Side-chain replacements in a nanobody modelled against ArfGAP with dual PH domains 2

The starting design was a 123-residue nanobody (VHH) positioned against a segment of primate ArfGAP with dual PH domains 2. All structures and outcomes here were predicted computationally, and none was tested experimentally.

Target sequence: MGDRERNKKRLLELLQAAGTGNAHCADCGAADPDWASYKLGIFICLNCSGVHRNFPDISKVKSVRLDFWDDSIVEGLKGTMDSS

Starting nanobody: QVQLQESGGGLVQAGGSLRLSCAASGQTSSILAMGWFRQAPGKEREFVALIIGPRRSTYYADSVQGRFTISRDNAETTVYLQMNSLKPEDTAVYYCAAAARNYYIEGYYELYWGQGTQVTVSS

The predicted pose of the binder on its target:
Amino acid sequence: MGDRERNKKRLLELLQAAGTGNAHCADCGAADPDWASYKLGIFICLNCSGVHRNFPDISKVKSVRLDFWDDSIVEGLKGTMDSS
Amino acid sequence: QVQLQESGGGLVQAGGSLRLSCAASGQTSSILAMGWFRQAPGKEREFVALIIGPRRSTYYADSVQGRFTISRDNAETTVYLQMNSLKPEDTAVYYCAAAARNYYIEGYYELYWGQGTQVTVSS
Repeated sequence: MGDRERNKKRLLELLQAAGTGNAHCADCGAADPDWASYKLGIFICLNCSGVHRNFPDISKVKSVRLDFWDDSIVEGLKGTMDSS
Repeated sequence: QVQLQESGGGLVQAGGSLRLSCAASGQTSSILAMGWFRQAPGKEREFVALIIGPRRSTYYADSVQGRFTISRDNAETTVYLQMNSLKPEDTAVYYCAAAARNYYIEGYYELYWGQGTQVTVSS
């Protein structure tokens, strides 16, 4: 099982990665998204995360700051982003 | 309150095309996303397509990716589903859905449904 602090650092690195567009919500463009869809491989704002909660077949959301992220979920998020 | 009305369903030969429409009425300013689900006889309702937010981000089920296209009009009250290269497996009742803001629970959206429109694809 991954370290909680290590995985939080990995998520912040993904958010800040140059040239990815991850610093803005994938759906609405709001700056500094603090949620992610780990099934879709995108970062989204609080309001758009609320929309995604209505579509669990295609999107699974977690708060970057407030939720626990184990290794498998972080790897899944990164893998989906890389294959986009 | 939001009301949704689908139209455009019908009978079509395999390989053909149909375009579904869904008109929203009521408190439409609260809608941020609209989409489509479908339900075939004996199966659970399944997701088809979604369009979200001012960027109009689109998402599709794997089974329809590349064949179906969701879009919204500029007034943002009508959503369309262009269905190309239809297969008998696409036969279902298609339901329009809208995600509307819940002002009592921050970050939560409520889902509203239309009554459905039948699409039948014959071989």

Numbering is sequential along each chain and follows no antibody scheme. The nanobody's CDR2 lay along the target's C25–G29 loop, with binder R55, S57 and Y59 all hydrogen bonding to target D27. CDR3 covered the target helix running from L46 to N54, and CDR1 met it at V51. Binder framework residues F37 and F47, together with L50 and L111, gathered around target F55. Each mutant was made from, and compared with, the best design up to that point, called the working design.

1. The CDR3 replacement E106H was predicted to be tolerated. The glutamate had rested against target L46, whereas the histidine found no stable partner, and binder Y109 lost touch with target N47. These contacts appeared to contribute little, and the starting design was retained.

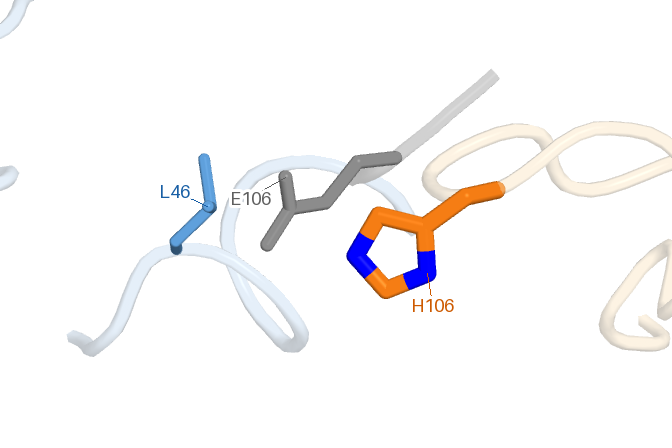
E106H near target L46, with the old side chain in gray, the new one in orange and target residues in blue. Each close-up shows one of several predicted models, with close polar atoms joined by dashes; some don't hold up in repeat predictions, and the text doesn't count them.

2. L32F, in CDR1, left predicted affinity about level. The phenylalanine kept the leucine's contact with target V51 and also reached target C48. The extra hydrophobic surface brought no evident benefit, and the replacement was not adopted.

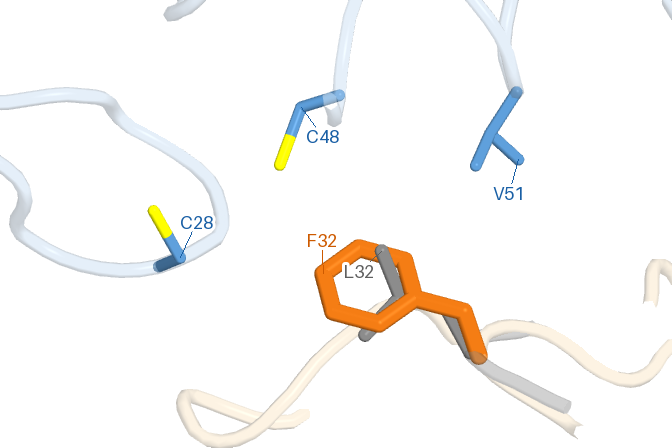
L32F with target C28, C48 and V51.

3. E110H, in CDR3, was predicted to be harmless. The glutamate had only grazed target N54, and the histidine made no lasting contact. Removing a negative charge at this peripheral position apparently mattered little, so E110 stayed.

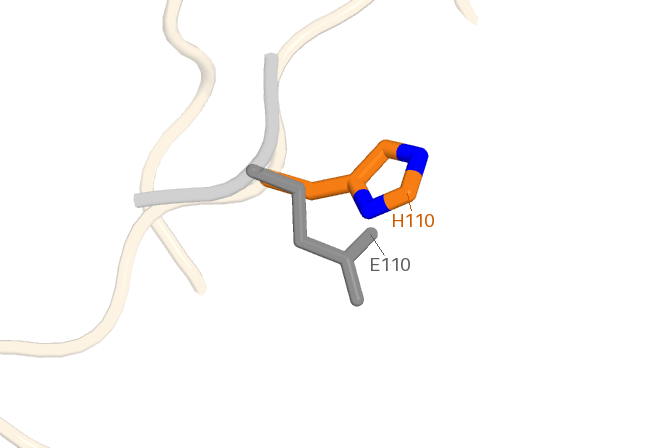
E110H, with no target residue near enough to be drawn.

4. With L32G, the modelled interface improved. Glycine gave up most of the leucine's contact with target V51, while binder A99 replaced binder F47 against target F55. Since leucine and phenylalanine had performed alike here, removing the side chain may have given CDR1 the room or flexibility to settle differently. This mutant became the working design.

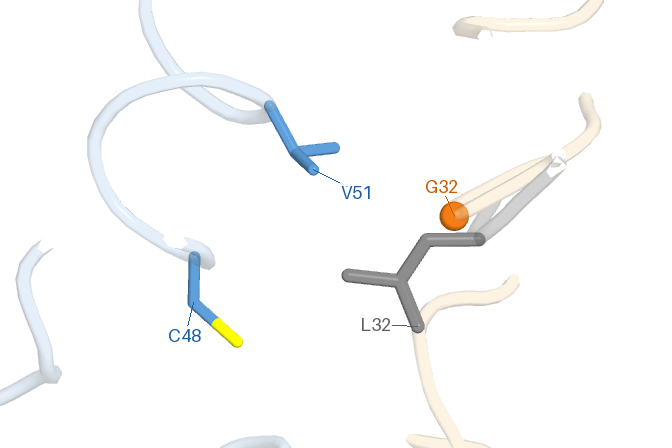
L32G with target C48 and V51.

5. The CDR2 replacement I52V was neither superior nor inferior by the score. Valine, shorter by a methylene group, still lay against target D27 and V51 but no longer reached target H52. A smaller branched side chain seemed sufficient, though the working design remained as it was.

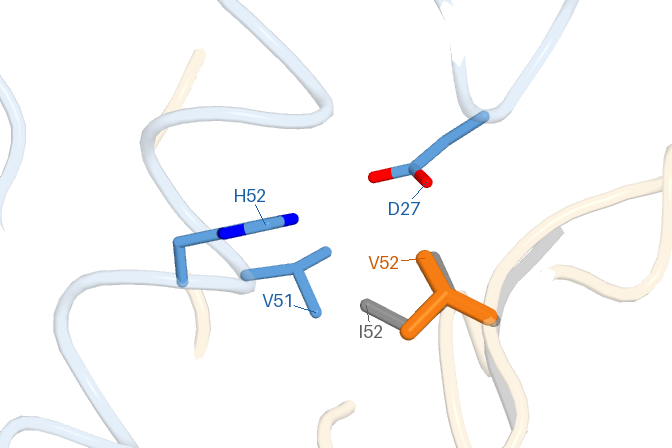
I52V with target D27, V51 and H52.

6. R55T, in CDR2, was predicted to be tolerated. The arginine's hydrogen bond to the backbone of target C25 and its contact with target G29 disappeared. Threonine preserved the backbone-to-backbone bond with target D27 and added a bond to that residue's main chain, which may have compensated. It was not carried forward.

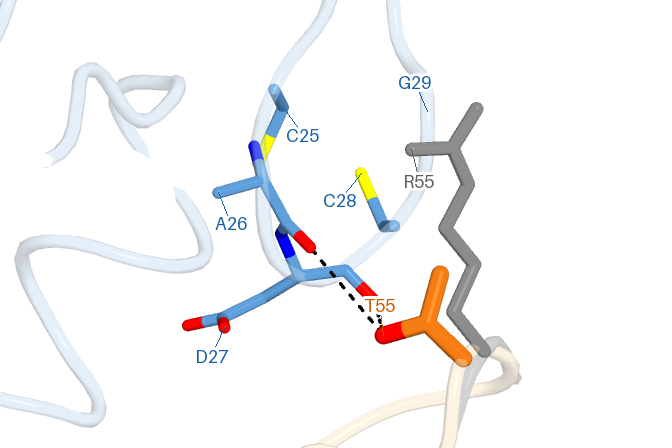
R55T beside the target loop from C25 to G29.

7. Predicted affinity hardly moved with P54S, also in CDR2. Proline had leaned on target C28, and serine instead hydrogen bonded to that residue's backbone. The exchange of a nonpolar contact for a polar one was apparently even, and proline was kept.

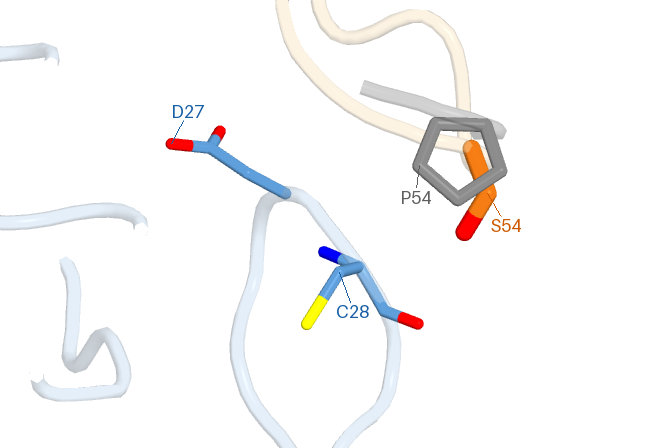
P54S with target D27 and C28.

8. E106P was predicted to be harmless. Like histidine earlier, proline had no persistent contact with the target, again suggesting that the glutamate's contact with target L46 was dispensable. The working design was unchanged.

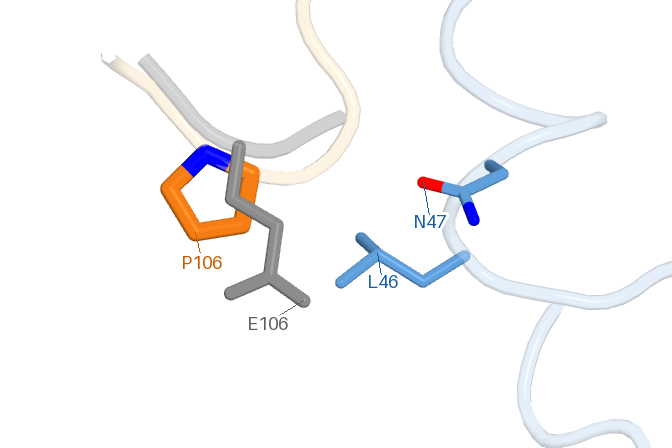
E106P with target L46 and N47.

9. Y59E, in CDR2, made little difference to the score. Glutamate still lay against target L40 and I58 but, normally unable to donate a hydrogen bond, lost the tyrosine's link to target D27. Binder A99 picked up target N54, and binder I52 lost target H52. The contacts did not explain why an acid near an aspartate cost so little. Tyrosine was retained.

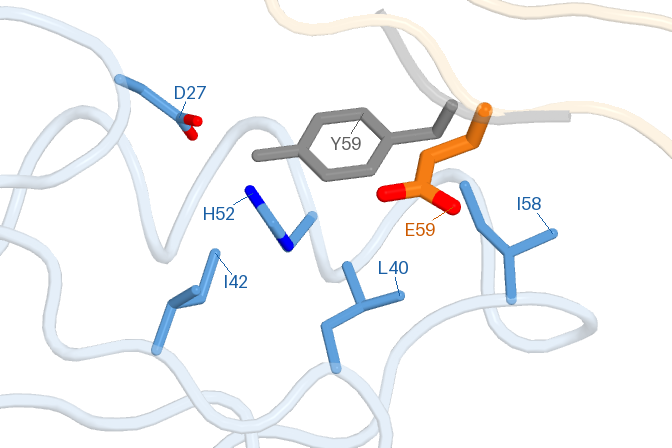
Y59E with target D27, L40, I42, H52 and I58.

10. A33G in CDR1, combined with I52V, was predicted to be advantageous. Alanine had brushed target V51 and F55, and glycine brushed only V51; the valine again fell short of target H52. Binder F47 returned to target F55, binder A99 shifted from F55 to target V51, and binder Y59 exchanged target I58 for H52. Because I52V alone had been neutral on the same background, the gain probably depended on A33G, either alone or together with the valine. Both replacements entered the working design.

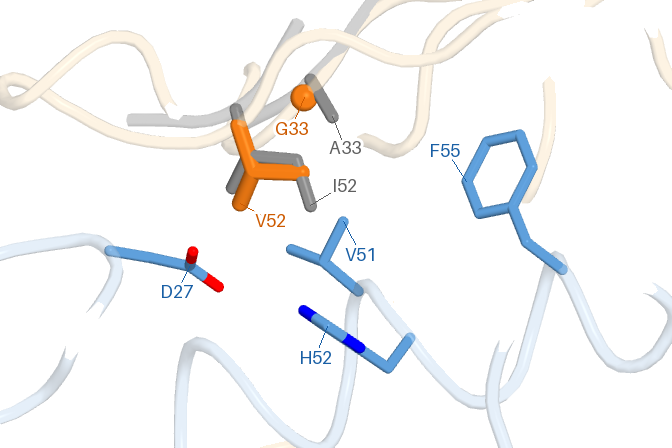
A33G and I52V with target D27, V51, H52 and F55.

11. E106P, repeated on this background, was again predicted to be tolerated. Proline made only glancing contact with target L46, where glutamate had packed. The position still appeared permissive, and glutamate stayed.

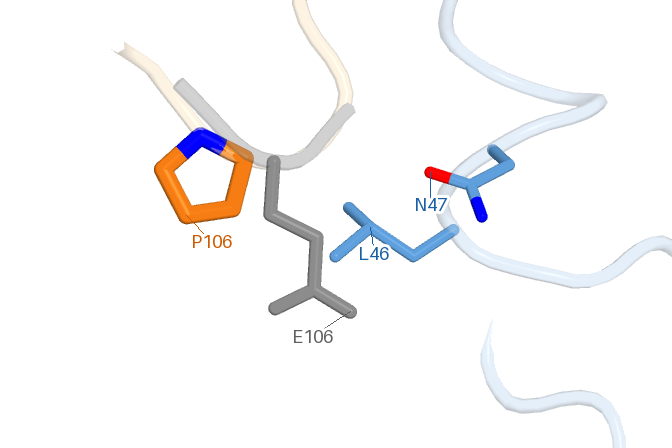
E106P on the updated design, with target L46 and N47.

12. With R55M and the CDR3 replacement Y109N together, predicted affinity decreased. Methionine held the backbone bond to target D27 but lost target C25 and G29. The tyrosine had covered target N47, G50 and V51 and bonded through its backbone to target N54, whereas asparagine merely grazed N54. Binder Y103 moved onto target N47, while binder F47 and E106 lost target D57 and L46, respectively. The earlier tolerance of R55T made loss of the aromatic ring the likelier cause, although neither replacement was tested alone. Both were discarded.

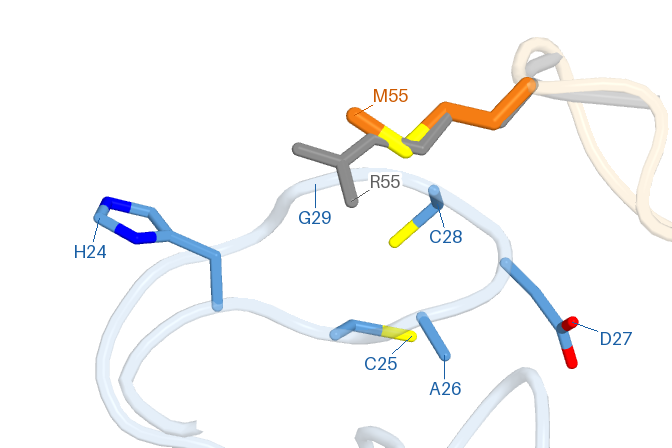
R55M, one of the paired replacements, beside the target loop from H24 to G29.

13. V52Y was predicted to be severely damaging. The tyrosine kept the valine's contacts, reached target C48 and H52, and hydrogen bonded to target D27 and H52; binder Y59 also regained target I58. However, binder R55 and S57 lost their bonds to the target backbone at C25, A26 and D27. The ring probably pushed CDR2 away from that loop in a space suited to valine or isoleucine. Valine was retained.

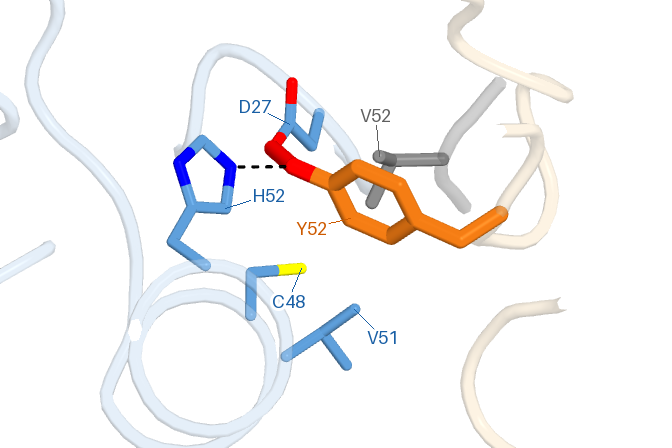
V52Y with target D27, C48, V51 and H52.

14. The modelled interface deteriorated sharply with L111A, in CDR3. Leucine had packed against target N54 and F55, but alanine scarcely reached N54 and left F55 altogether. A new contact between binder A99 and target N54 did not make up for this. The shorter side chain probably left a gap in the hydrophobic cover of F55, and it was rejected.

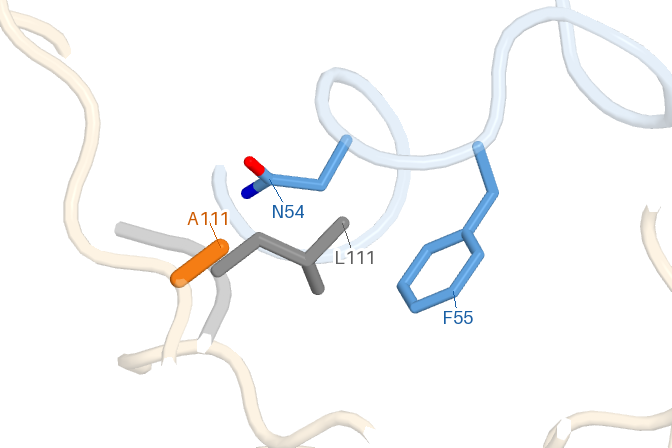
L111A with target N54 and F55.

15. Y59K together with A99F in CDR3 was far inferior by the score. The tyrosine had bonded to target D27 and lain against target L40, I42 and H52, and the alanine had touched target V51. The mutant could not be placed reliably, so its contacts were unknown. Crowding by phenylalanine or a positive charge beside the hydrophobic patch could each have contributed. Neither replacement was kept.

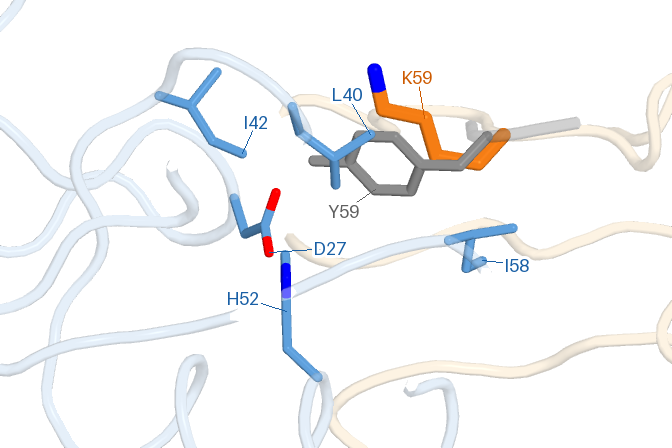
Y59K, one of the paired replacements, with target D27, L40, I42, H52 and I58.

16. P54S, now made in the presence of G33 and V52, was predicted to be helpful. Serine again traded the proline's packing on target C28 for a bond to its backbone, and this time also formed a backbone-to-backbone bond with target D27. Binder F47 lost target D57. Unlike proline, serine has an amide hydrogen to donate, and the intervening replacements may have positioned the loop to use it. This mutant became the working design.

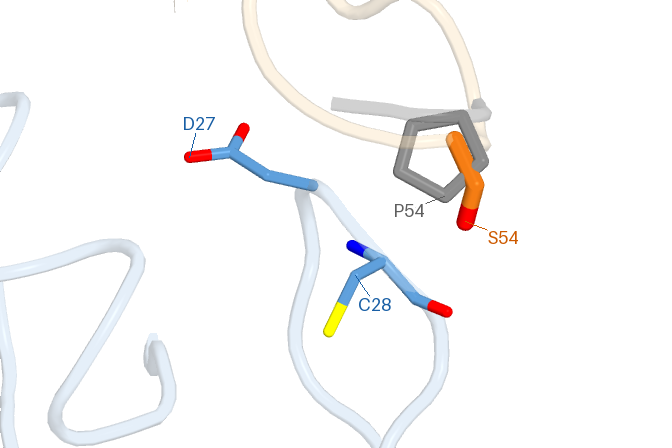
P54S on the updated design, with target D27 and C28.

17. S54R with L111I left predicted affinity essentially unchanged. Arginine kept the backbone bond to target D27 and packed on target C28 in place of the serine's hydrogen bond. Isoleucine covered target N54 and F55 as leucine had. Preserving the main-chain bond and the hydrophobic bulk may have been sufficient, but the pair was not adopted.

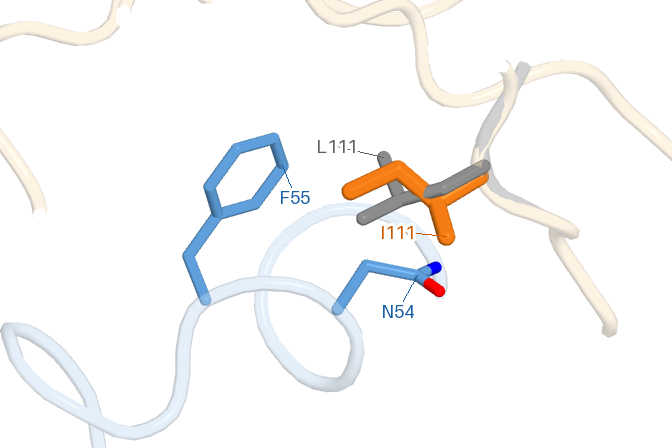
L111I, one of the paired replacements, with target N54 and F55.

The best design overall was mutant 16, carrying L32G, A33G, I52V and P54S. It was far superior to the starting design by the score, and its interface was predicted with confidence.

Final nanobody: QVQLQESGGGLVQAGGSLRLSCAASGQTSSIGGMGWFRQAPGKEREFVALIVGSRRSTYYADSVQGRFTISRDNAETTVYLQMNSLKPEDTAVYYCAAAARNYYIEGYYELYWGQGTQVTVSS

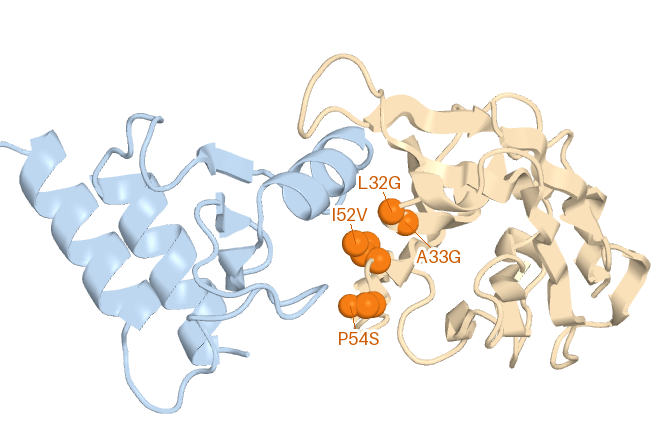
The final complex, with the target in pale blue, the binder in pale orange and side chains that differ from the start as orange spheres.

Overall, the predictions favored a binder that pairs CDR2 with the backbone of the target's C25–G29 loop and covers target V51 and F55 with nonpolar side chains. Along the loop, binder S54, R55, S57 and Y59 supplied the hydrogen bonds. Position 54 seemed to benefit from a free backbone amide once its surroundings had changed, while positions 55 and 59 accepted threonine and glutamate, respectively, on an earlier background. Binder position 52 suited a compact branched residue, and glycine was favored at 32 and probably 33.

Against target F55, binder position 111 needed bulk like that of leucine or isoleucine, alongside F37, F47 and L50, which were never varied. The aromatic ring of binder Y109 was probably worth keeping on the target helix, whereas positions 106 and 110 were permissive. The predictions argued against tyrosine at 52, alanine at 111, and the pairs R55M with Y109N and Y59K with A99F. Added side-chain contacts were not favored when they came at the expense of CDR2's bonds to the target backbone.